# Reshaping a minibinder against the aspartate carbamoyltransferase regulatory chain

The target is the regulatory chain of aspartate carbamoyltransferase: MTHDNKLQVEAIKRGTVIDHIPAQIGFKLLSLFKLTETDQRITIGLNLPSGEMGRKDLIKIENTFLSEEQVDQLALYAPQATVNRIDNYEVVGKSRPSLPERIDNVLVCPNSNCISHAEPVSSSFAVRKRANDIALKCKYCEKEFSHNVVLAN

The starting design is a minibinder of 94 residues: LRAIVREFKRQVREHKRELKRADTIRETKILRKKVLALLLRVMDVKPATPDTPENFRAREEMRDLSRALMRMLKVLRRMLKRLIRRNGGRDDDQ

Predicted structure:
């Protein structure tokens, strides 16, 4: 069988394409990891057809490349994602997120009494995989939360 | 390890004394920074200390110190609000 060569969204000349995001997660990733804090064009495809996932989301960020740390943070909510580096309309690099041992600076502690809300400190969470979710332990209050609770926060 | 925890204890005692005599917005802000800095050092040392029977007492003491420092930060925040209100809402002494 021939592969479908049609582009589902407009190609970009240079930047990052985050593919294979679970459906309904793409918009949350934009806000949670502050990917929209840029002057560059961002394109998001929601609920696209996917042979492996049934449905997926996709994010394109022009003229912007993610660090290894930023890629790995995606594993918290999009562990199957593929992060493509694009130059001259060609994939020149491909990486997959790997769940880090810590996530700093991007998450907000769900404990309203935590000093991280009142003091000038960067958020910091220890990451531990569990059977059905991921546990996030705040450095400051030392309380542990499911990553799903942190996402809804 | 015991020497590090003894130094943490000494600094907590000093900060408690400073808290009793802090009377200006500037003094309160400076002390808040000192207390936060010490808290962060305790929070770096405790998890780097192996959880063994030999270290149990030291780890418990560091937990107690971090809790005391957090209580001091809450007191300092309330004190700073009161001092700013008394200063007509301005957050600096003149």
């Amino acid at each position: 069988m021939t592969h479908d060569n049609k582009l589902q969204v407009e190609a970009i000349k240079r930047g990052t394409v985050i593919d294979h995001i679970p459906a309904q997660i793409g918009f949350k990733l934009l806000s949670l990891f502050k990917l929209t804090e840029t002057d560059q064009r961002i394109t998001i495809g929601l609920n696209l057809p996917s042979g492996e996932m049934g449905r997926k989301d996709l994010i394109k960020i022009e003229n912007t490349f993610l660090s290894e740390e930023q890629v790995d943070q995606l594993a918290l909510y999009a562990p199957q994602a593929t992060v493509n580096r694009i130059d001259n309309y060609e994939v020149v690099g491909k990486s997959r997120p790997s769940l880090p041992e810590r996530i700093d600076n991007v998450l907000v502690c769900p404990n309203s009494n935590c000093i991280s809300h009142a003091e000038p400190v960067s958020s910091s969470f220890a990451v531990r995989k569990r059977a059905n979710d991921i546990a996030l332990k705040c450095k400051y209050c030392e309380k542990e939360f499911s990553h799903n609770v942190v996402l809804a926060n | 390890l015991r020497a590090i925890v003894r130094e943490f204890k000494r600094q907590v005692r000093e900060h408690k004394r400073e808290l009793k005599r802090a009377d200006t917005i500037r003094e309160t802000k400076i002390l808040r920074k000192k207390v936060l800095a010490l808290l962060l050092r305790v929070m770096d040392v405790k998890p780097a200390t192996p959880d063994t029977p030999e270290n149990f007492r030291a780890r418990e003491e560091m937990r107690d110190l971090s809790r005391a420092l957090m209580r001091m930060l809450k007191v300092l925040r309330r004190m700073l609000k009161r001092l700013i209100r008394r200063n007509g809402g301005r957050d600096d002494d003149q």

All structures and binding effects described here are computed, not measured.

## Around the target's K139 and E142

Round 1 makes the change M43H in helix 2 of the starting design, the first parent, and is predicted to be damaging. The methionine lies against the target's K139. Histidine keeps that contact, adds a hydrogen bond to the K139 backbone and reaches the target's Y140. These gains do not explain the outcome, though partly burying a polar ring may cost more than the new bond repays. The parent keeps M43.

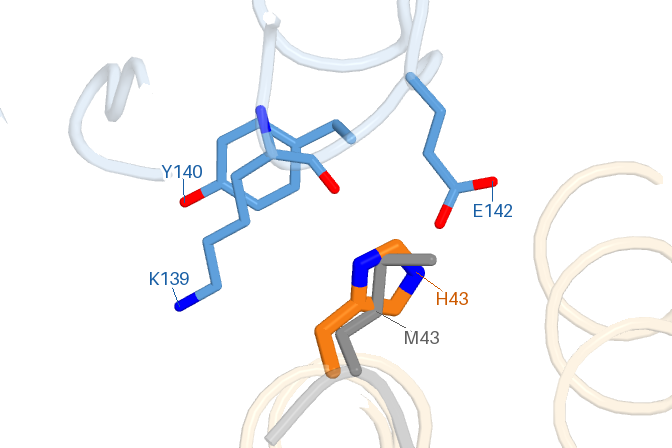
M43H near the target's K139, Y140 and E142, with the old side chain in gray, the new one in orange and target residues in blue. Each close-up shows one of several predicted models, with close polar atoms joined by dashes; the text goes by what most predictions agree on, which may be fewer bonds.

Round 2 combines D44L in helix 2 with L73I/R77M in helix 3, a set predicted to be severely damaging. In the parent, D44 forms a salt bridge with the target's K139, while L73 and R77 rest against the target's E119 and A118, respectively. The variant cannot be placed reliably on the target, so its contacts are unknown. It removes charges from both helices and reshapes a leucine, and no single change can be blamed. All three are dropped.

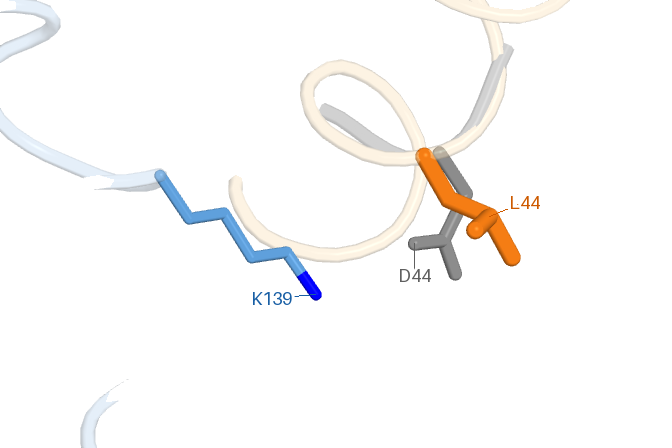
D44L beside the target's K139, with the variant laid onto the parent's pose.

In round 3, R67F in helix 3 is predicted to be tolerated, with no clear gain or loss. The arginine has no stable contact with the target, and the phenylalanine only grazes the target's E142. Elsewhere, the binder's R77 gains a salt bridge to the target's E119. These differences bring no apparent benefit, and the parent stays as it is.

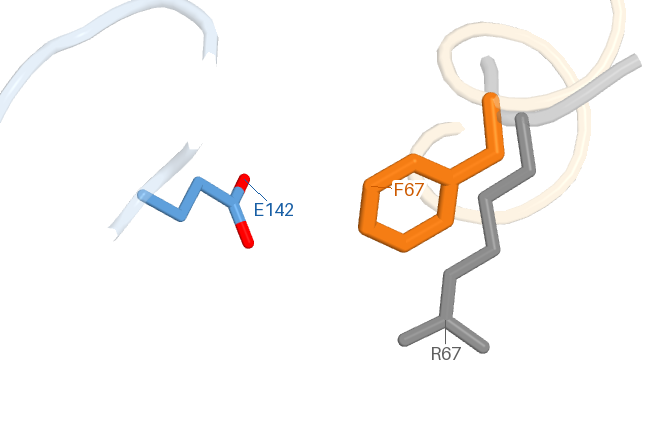
R67F and the target's E142.

## Along the target's loop residues, from I115 to Y140

Round 4 introduces R32H in helix 2, which is predicted to be advantageous. The arginine makes a hydrogen bond to the backbone of the target's A118 and a salt bridge with its E119. Histidine trades these for a hydrogen bond to E119, and the binder's R77 now settles against that glutamate and forms a salt bridge with it. The shorter side chain may leave room for both helices to engage E119, although the same R77 bridge appears without benefit in round 3. The R32H variant becomes the parent.

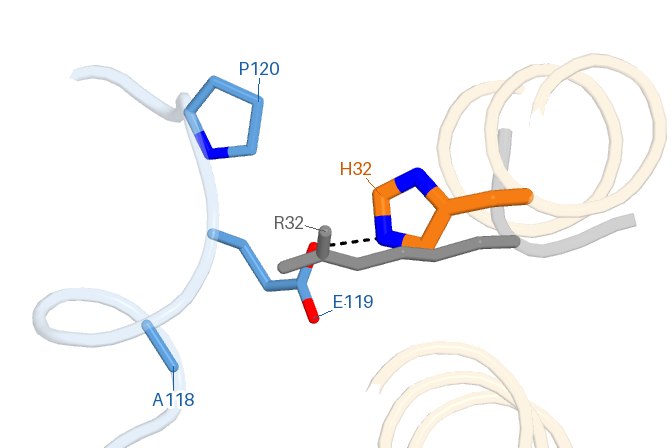
R32H next to the target's A118, E119 and P120.

Round 5 tries L36V/L73A/R77E across helices 2 and 3, and the prediction is that it is very damaging. The parent's L36 covers the target's P120 and V121, L73 meets the target's E119, and R77 touches the target's A118 while pairing with E119. No dependable binding arrangement emerges for the variant. Smaller side chains could leave gaps, and a glutamate at binder position 77 could repel E119, but these effects cannot be separated here. The parent is retained.

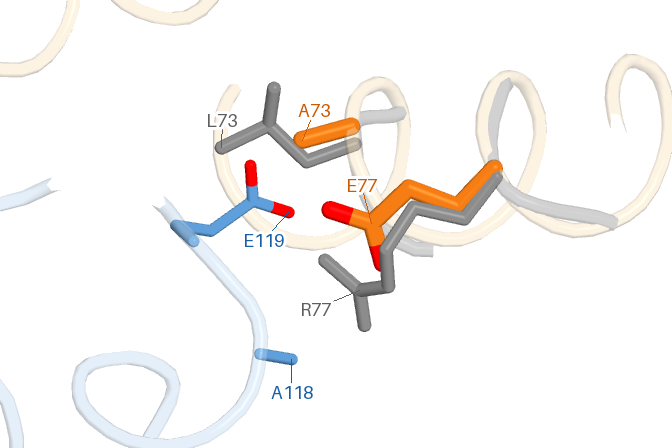
R77E and L73A near the target's A118 and E119, with the variant superimposed on the parent's pose.

M70Q, in helix 3, is the change in round 6 and is predicted to be tolerated, leaving the design about level with the parent. The methionine leans on the target's I115. Glutamine is similar in length and keeps that contact, while its amide forms a hydrogen bond to the backbone of the target's Y140. The bond may only just repay the cost of taking an amide out of water. The parent keeps M70.

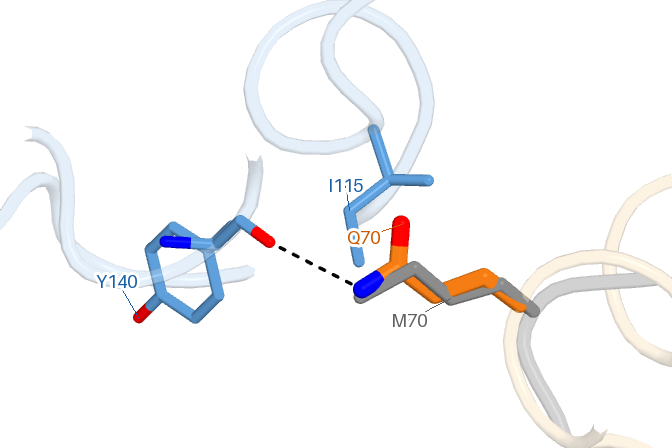
M70Q with the target's I115 and Y140.

Round 7 makes D44Q in helix 2, a change predicted to be damaging. The aspartate's salt bridge to the target's K139 disappears, and the glutamine finds no lasting partner. The binder's L36 also loses touch with the target's V121. A neutral amide cannot offer a lysine the attraction that a carboxylate does, which suggests that the charge matters here. D44 stays.

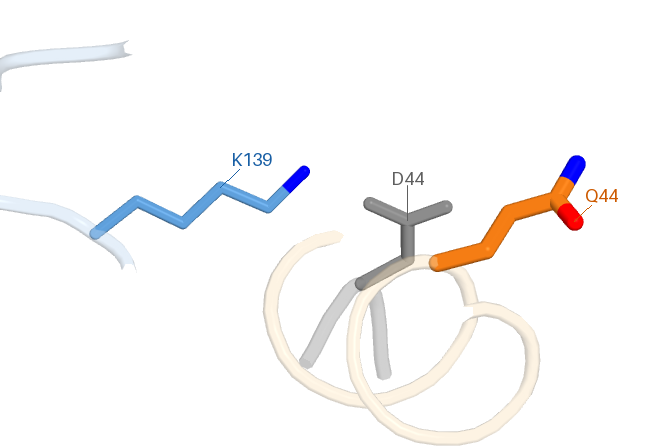
D44Q and the target's K139.

In round 8, the helix 2 change L40Y is predicted to be damaging. The leucine sits against the target's V121, and tyrosine preserves this contact while adding a hydrogen bond to the backbone of the target's P120. On helix 3, R67 gains a salt bridge to the target's E142, and K74 bonds to the backbone of the target's N113 and meets its I115.

However, the binder's D44 loses its salt bridge to K139, and its L36 and R77 no longer fit closely against the target's V121 and E119. The larger ring seems to shift the whole interface, exchanging useful contacts for less valuable ones. The parent keeps L40.

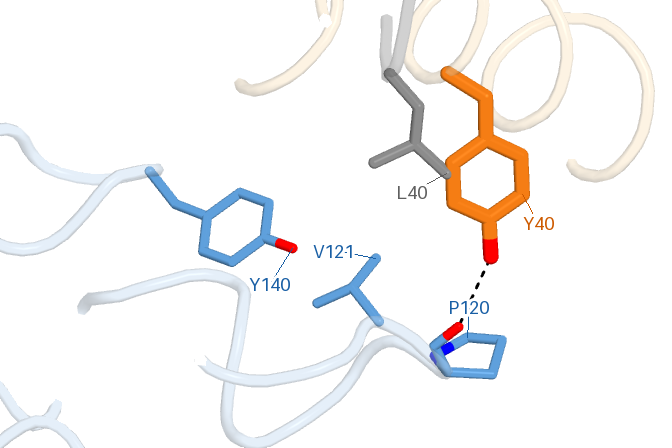
L40Y among the target's P120, V121 and Y140.

## The face of helix 3

Round 9 places R63Y/M70Q/R77Y along helix 3, and the combination is predicted to be severely damaging. In the parent, R63 has no persistent partner, M70 touches the target's I115, and R77 engages the target's A118 and E119. The variant's position on the target is too uncertain to show new contacts. Because M70Q alone is tolerated in this parent, suspicion falls on the tyrosines or on the combination. R77Y, for instance, puts a bulky neutral ring where there was a salt bridge. The set is discarded.

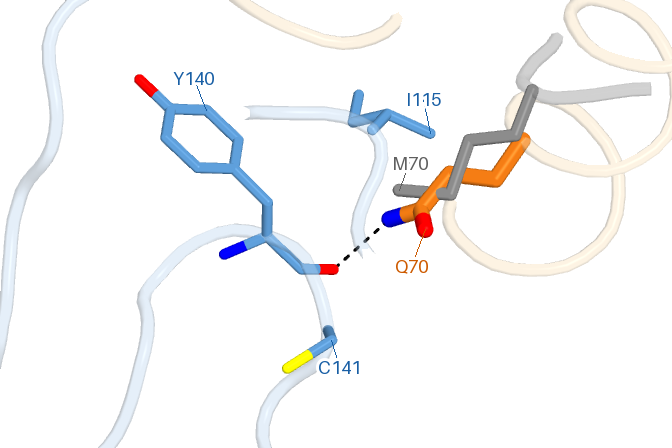
M70Q near the target's I115, Y140 and C141.

Round 10 tests L73Y by itself, and this helix 3 change is predicted to be highly damaging. The leucine lies against the target's E119, whose side chain offers a short hydrocarbon stretch as well as a charge. With tyrosine, no trustworthy model of the complex results. The loss belongs to this one position, and a likely reading is that the space beside the target's loop cannot take a long, rigid ring. L73 is kept.

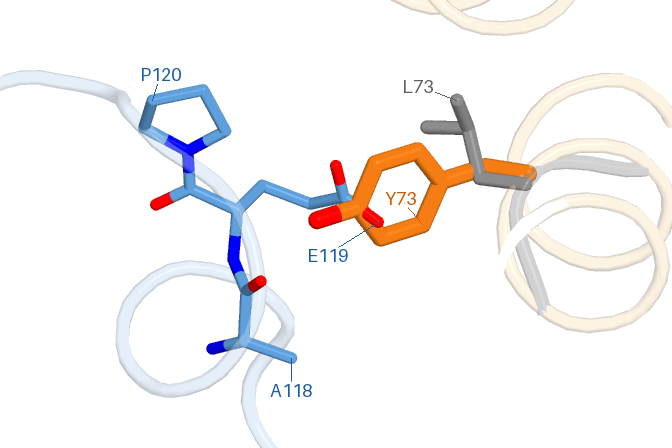
L73Y beside the target's A118, E119 and P120, with the variant laid onto the parent's pose.

## Beside the target's Y140

In round 11, M43L in helix 2 is predicted to be tolerated and essentially neutral. The methionine of the current parent contacts the target's K139 and Y140, and leucine does the same. Together with the histidine of round 1, this suggests that the lysine's hydrocarbon stem and the tyrosine's ring prefer a nonpolar neighbor and allow some variation in its shape. The parent is unchanged.

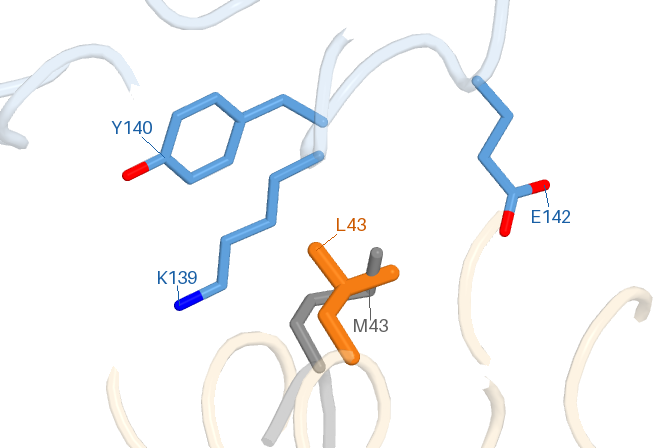
M43L with the target's K139, Y140 and E142.

Round 12 joins M43L/R67F/M70Q across helices 2 and 3, and together they are predicted to be advantageous. L43 keeps the methionine's contacts with the target's K139 and Y140. F67 lies against the target's C141 and E142, where the arginine had no stable contact. Q70 holds on to the target's I115 and adds the hydrogen bond to the Y140 backbone. Elsewhere, the binder's R63 comes to rest against E142, while its R77 loses its close fit with the target's E119.

Each of these changes is merely tolerated alone, although R67F was tested before R32H was in place. They surround the same short stretch of the target, so they may help seat one another, which would fit the fuller contact that F67 makes here than in round 3. The credit goes to the combination, and all three enter the new parent.

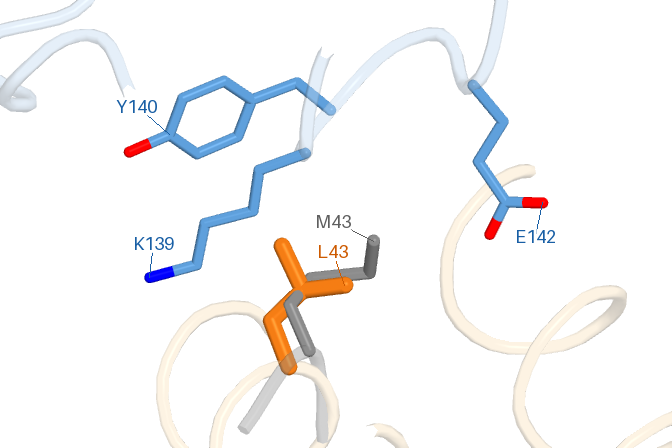
M43L, as part of M43L/R67F/M70Q, near the target's K139, Y140 and E142.

## Across helices 2 and 3

Round 13 applies L36A/K46R in helix 2 and R77H in helix 3, with a result predicted to be strongly damaging. The parent's L36 rests on the target's P120, K46 forms a salt bridge with the target's E142, and R77 both touches the target's A118 and bonds to its backbone. The variant has no reliable placement. K46R preserves the charge, whereas alanine and histidine shorten the binder's reach toward A118 and P120. That shortening is a plausible cause, but the round does not isolate it. None of the changes is kept.

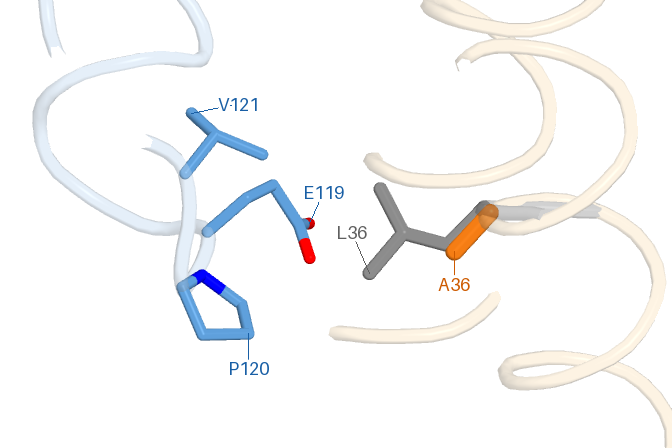
L36A near the target's E119, P120 and V121, with the variant superimposed on the parent's pose.

Round 14 brings P47I to helix 2, and it is predicted to be advantageous. The proline makes no consistent contact, while isoleucine reaches the target's R102, in a strand, and its K139, in a loop. Both carry their charges at the ends of long hydrocarbon stems, against which a branched nonpolar side chain can nestle. Replacing proline may also relax the local backbone. P47I is carried into the parent.

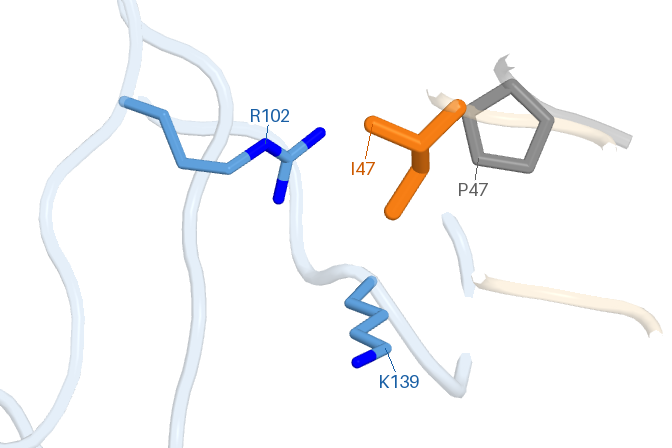
P47I with the target's R102 and K139.

In round 15, L36K/F67L/R77E spans both helices and is predicted to be very damaging. In the parent, L36 meets the target's P120, F67 covers the target's C141 and E142, and R77 touches the target's A118. The modelled complex is too uncertain to say what replaces these contacts. A charge beside a proline, the loss of an aromatic surface and an acid near the target's E119 could each contribute. The parent stands.

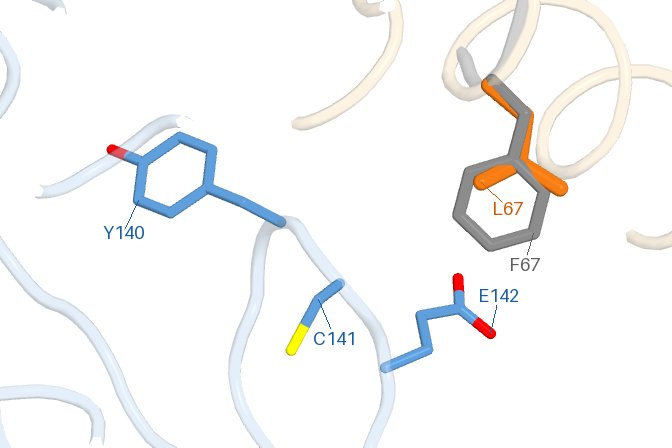
F67L beside the target's Y140, C141 and E142, with the variant laid onto the parent's pose.

Round 16 pairs L36V in helix 2 with S66V/K74E in helix 3, and the prediction is that they are severely damaging. Where L36 sits against the target's P120, the shorter valine only brushes the neighboring E119 and V121. The parent's S66 lightly touches the target's Y140, and its K74 skims the target's N113 and I115, but neither replacement holds a contact. The binder's R63 also loses its close fit and salt bridge with the target's E142, and F67 parts from the target's C141. The binder appears to be unseated well beyond the changed positions, though no one change can be held responsible. The variant is set aside.

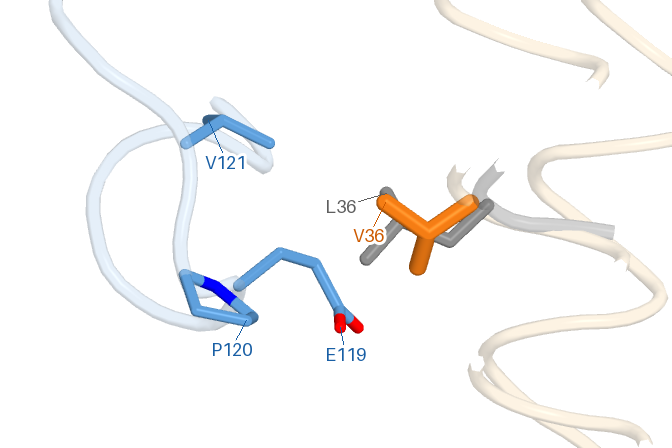
L36V near the target's E119, P120 and V121.

## The whole interface

The best design overall carries R32H/M43L/P47I/R67F/M70Q. Together these changes are predicted to be highly advantageous relative to the start, and the interface is modelled with confidence.

Its sequence is: LRAIVREFKRQVREHKRELKRADTIRETKILHKKVLALLLRVLDVKIATPDTPENFRAREEMRDLSFALQRMLKVLRRMLKRLIRRNGGRDDDQ

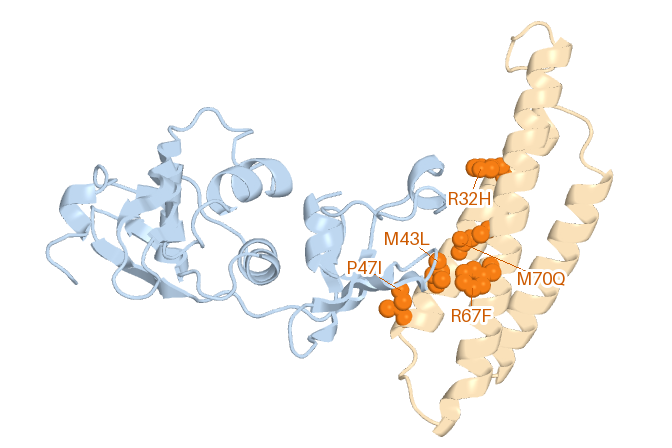
The final complex, with the target in pale blue, the binder in pale orange and the side chains that differ from the start as orange spheres.

Around the target's stretch from K139 to E142, the predictions favor nonpolar contact flanked by complementary charges. On the binder, that means leucine at 43 against K139 and Y140, isoleucine at 47 against R102 and K139, and phenylalanine at 67 against C141 and E142. Glutamine at 70 spans the target's I115 and Y140, and the choices at 43, 67 and 70 are favored as a group. An acidic residue at binder position 44 pairs with K139, and basic residues at 46 and 63 pair with E142.

At the target's loop from A118 to V121, the predictions favor histidine at binder position 32 to hydrogen-bond with E119. They also favor keeping the binder's leucines at 36 and 73, against P120 and E119, and its arginine at 77, against A118. Every variant that alters position 36 or 77 fares far worse, but always in company with other changes, so the case for those two is less direct.

The predictions disfavor tyrosine at binder position 40 or 73, histidine at 43 and loss of the negative charge at 44. An added hydrogen bond is not enough to earn a predicted gain, so each new contact should be weighed against what happens to the rest of the interface.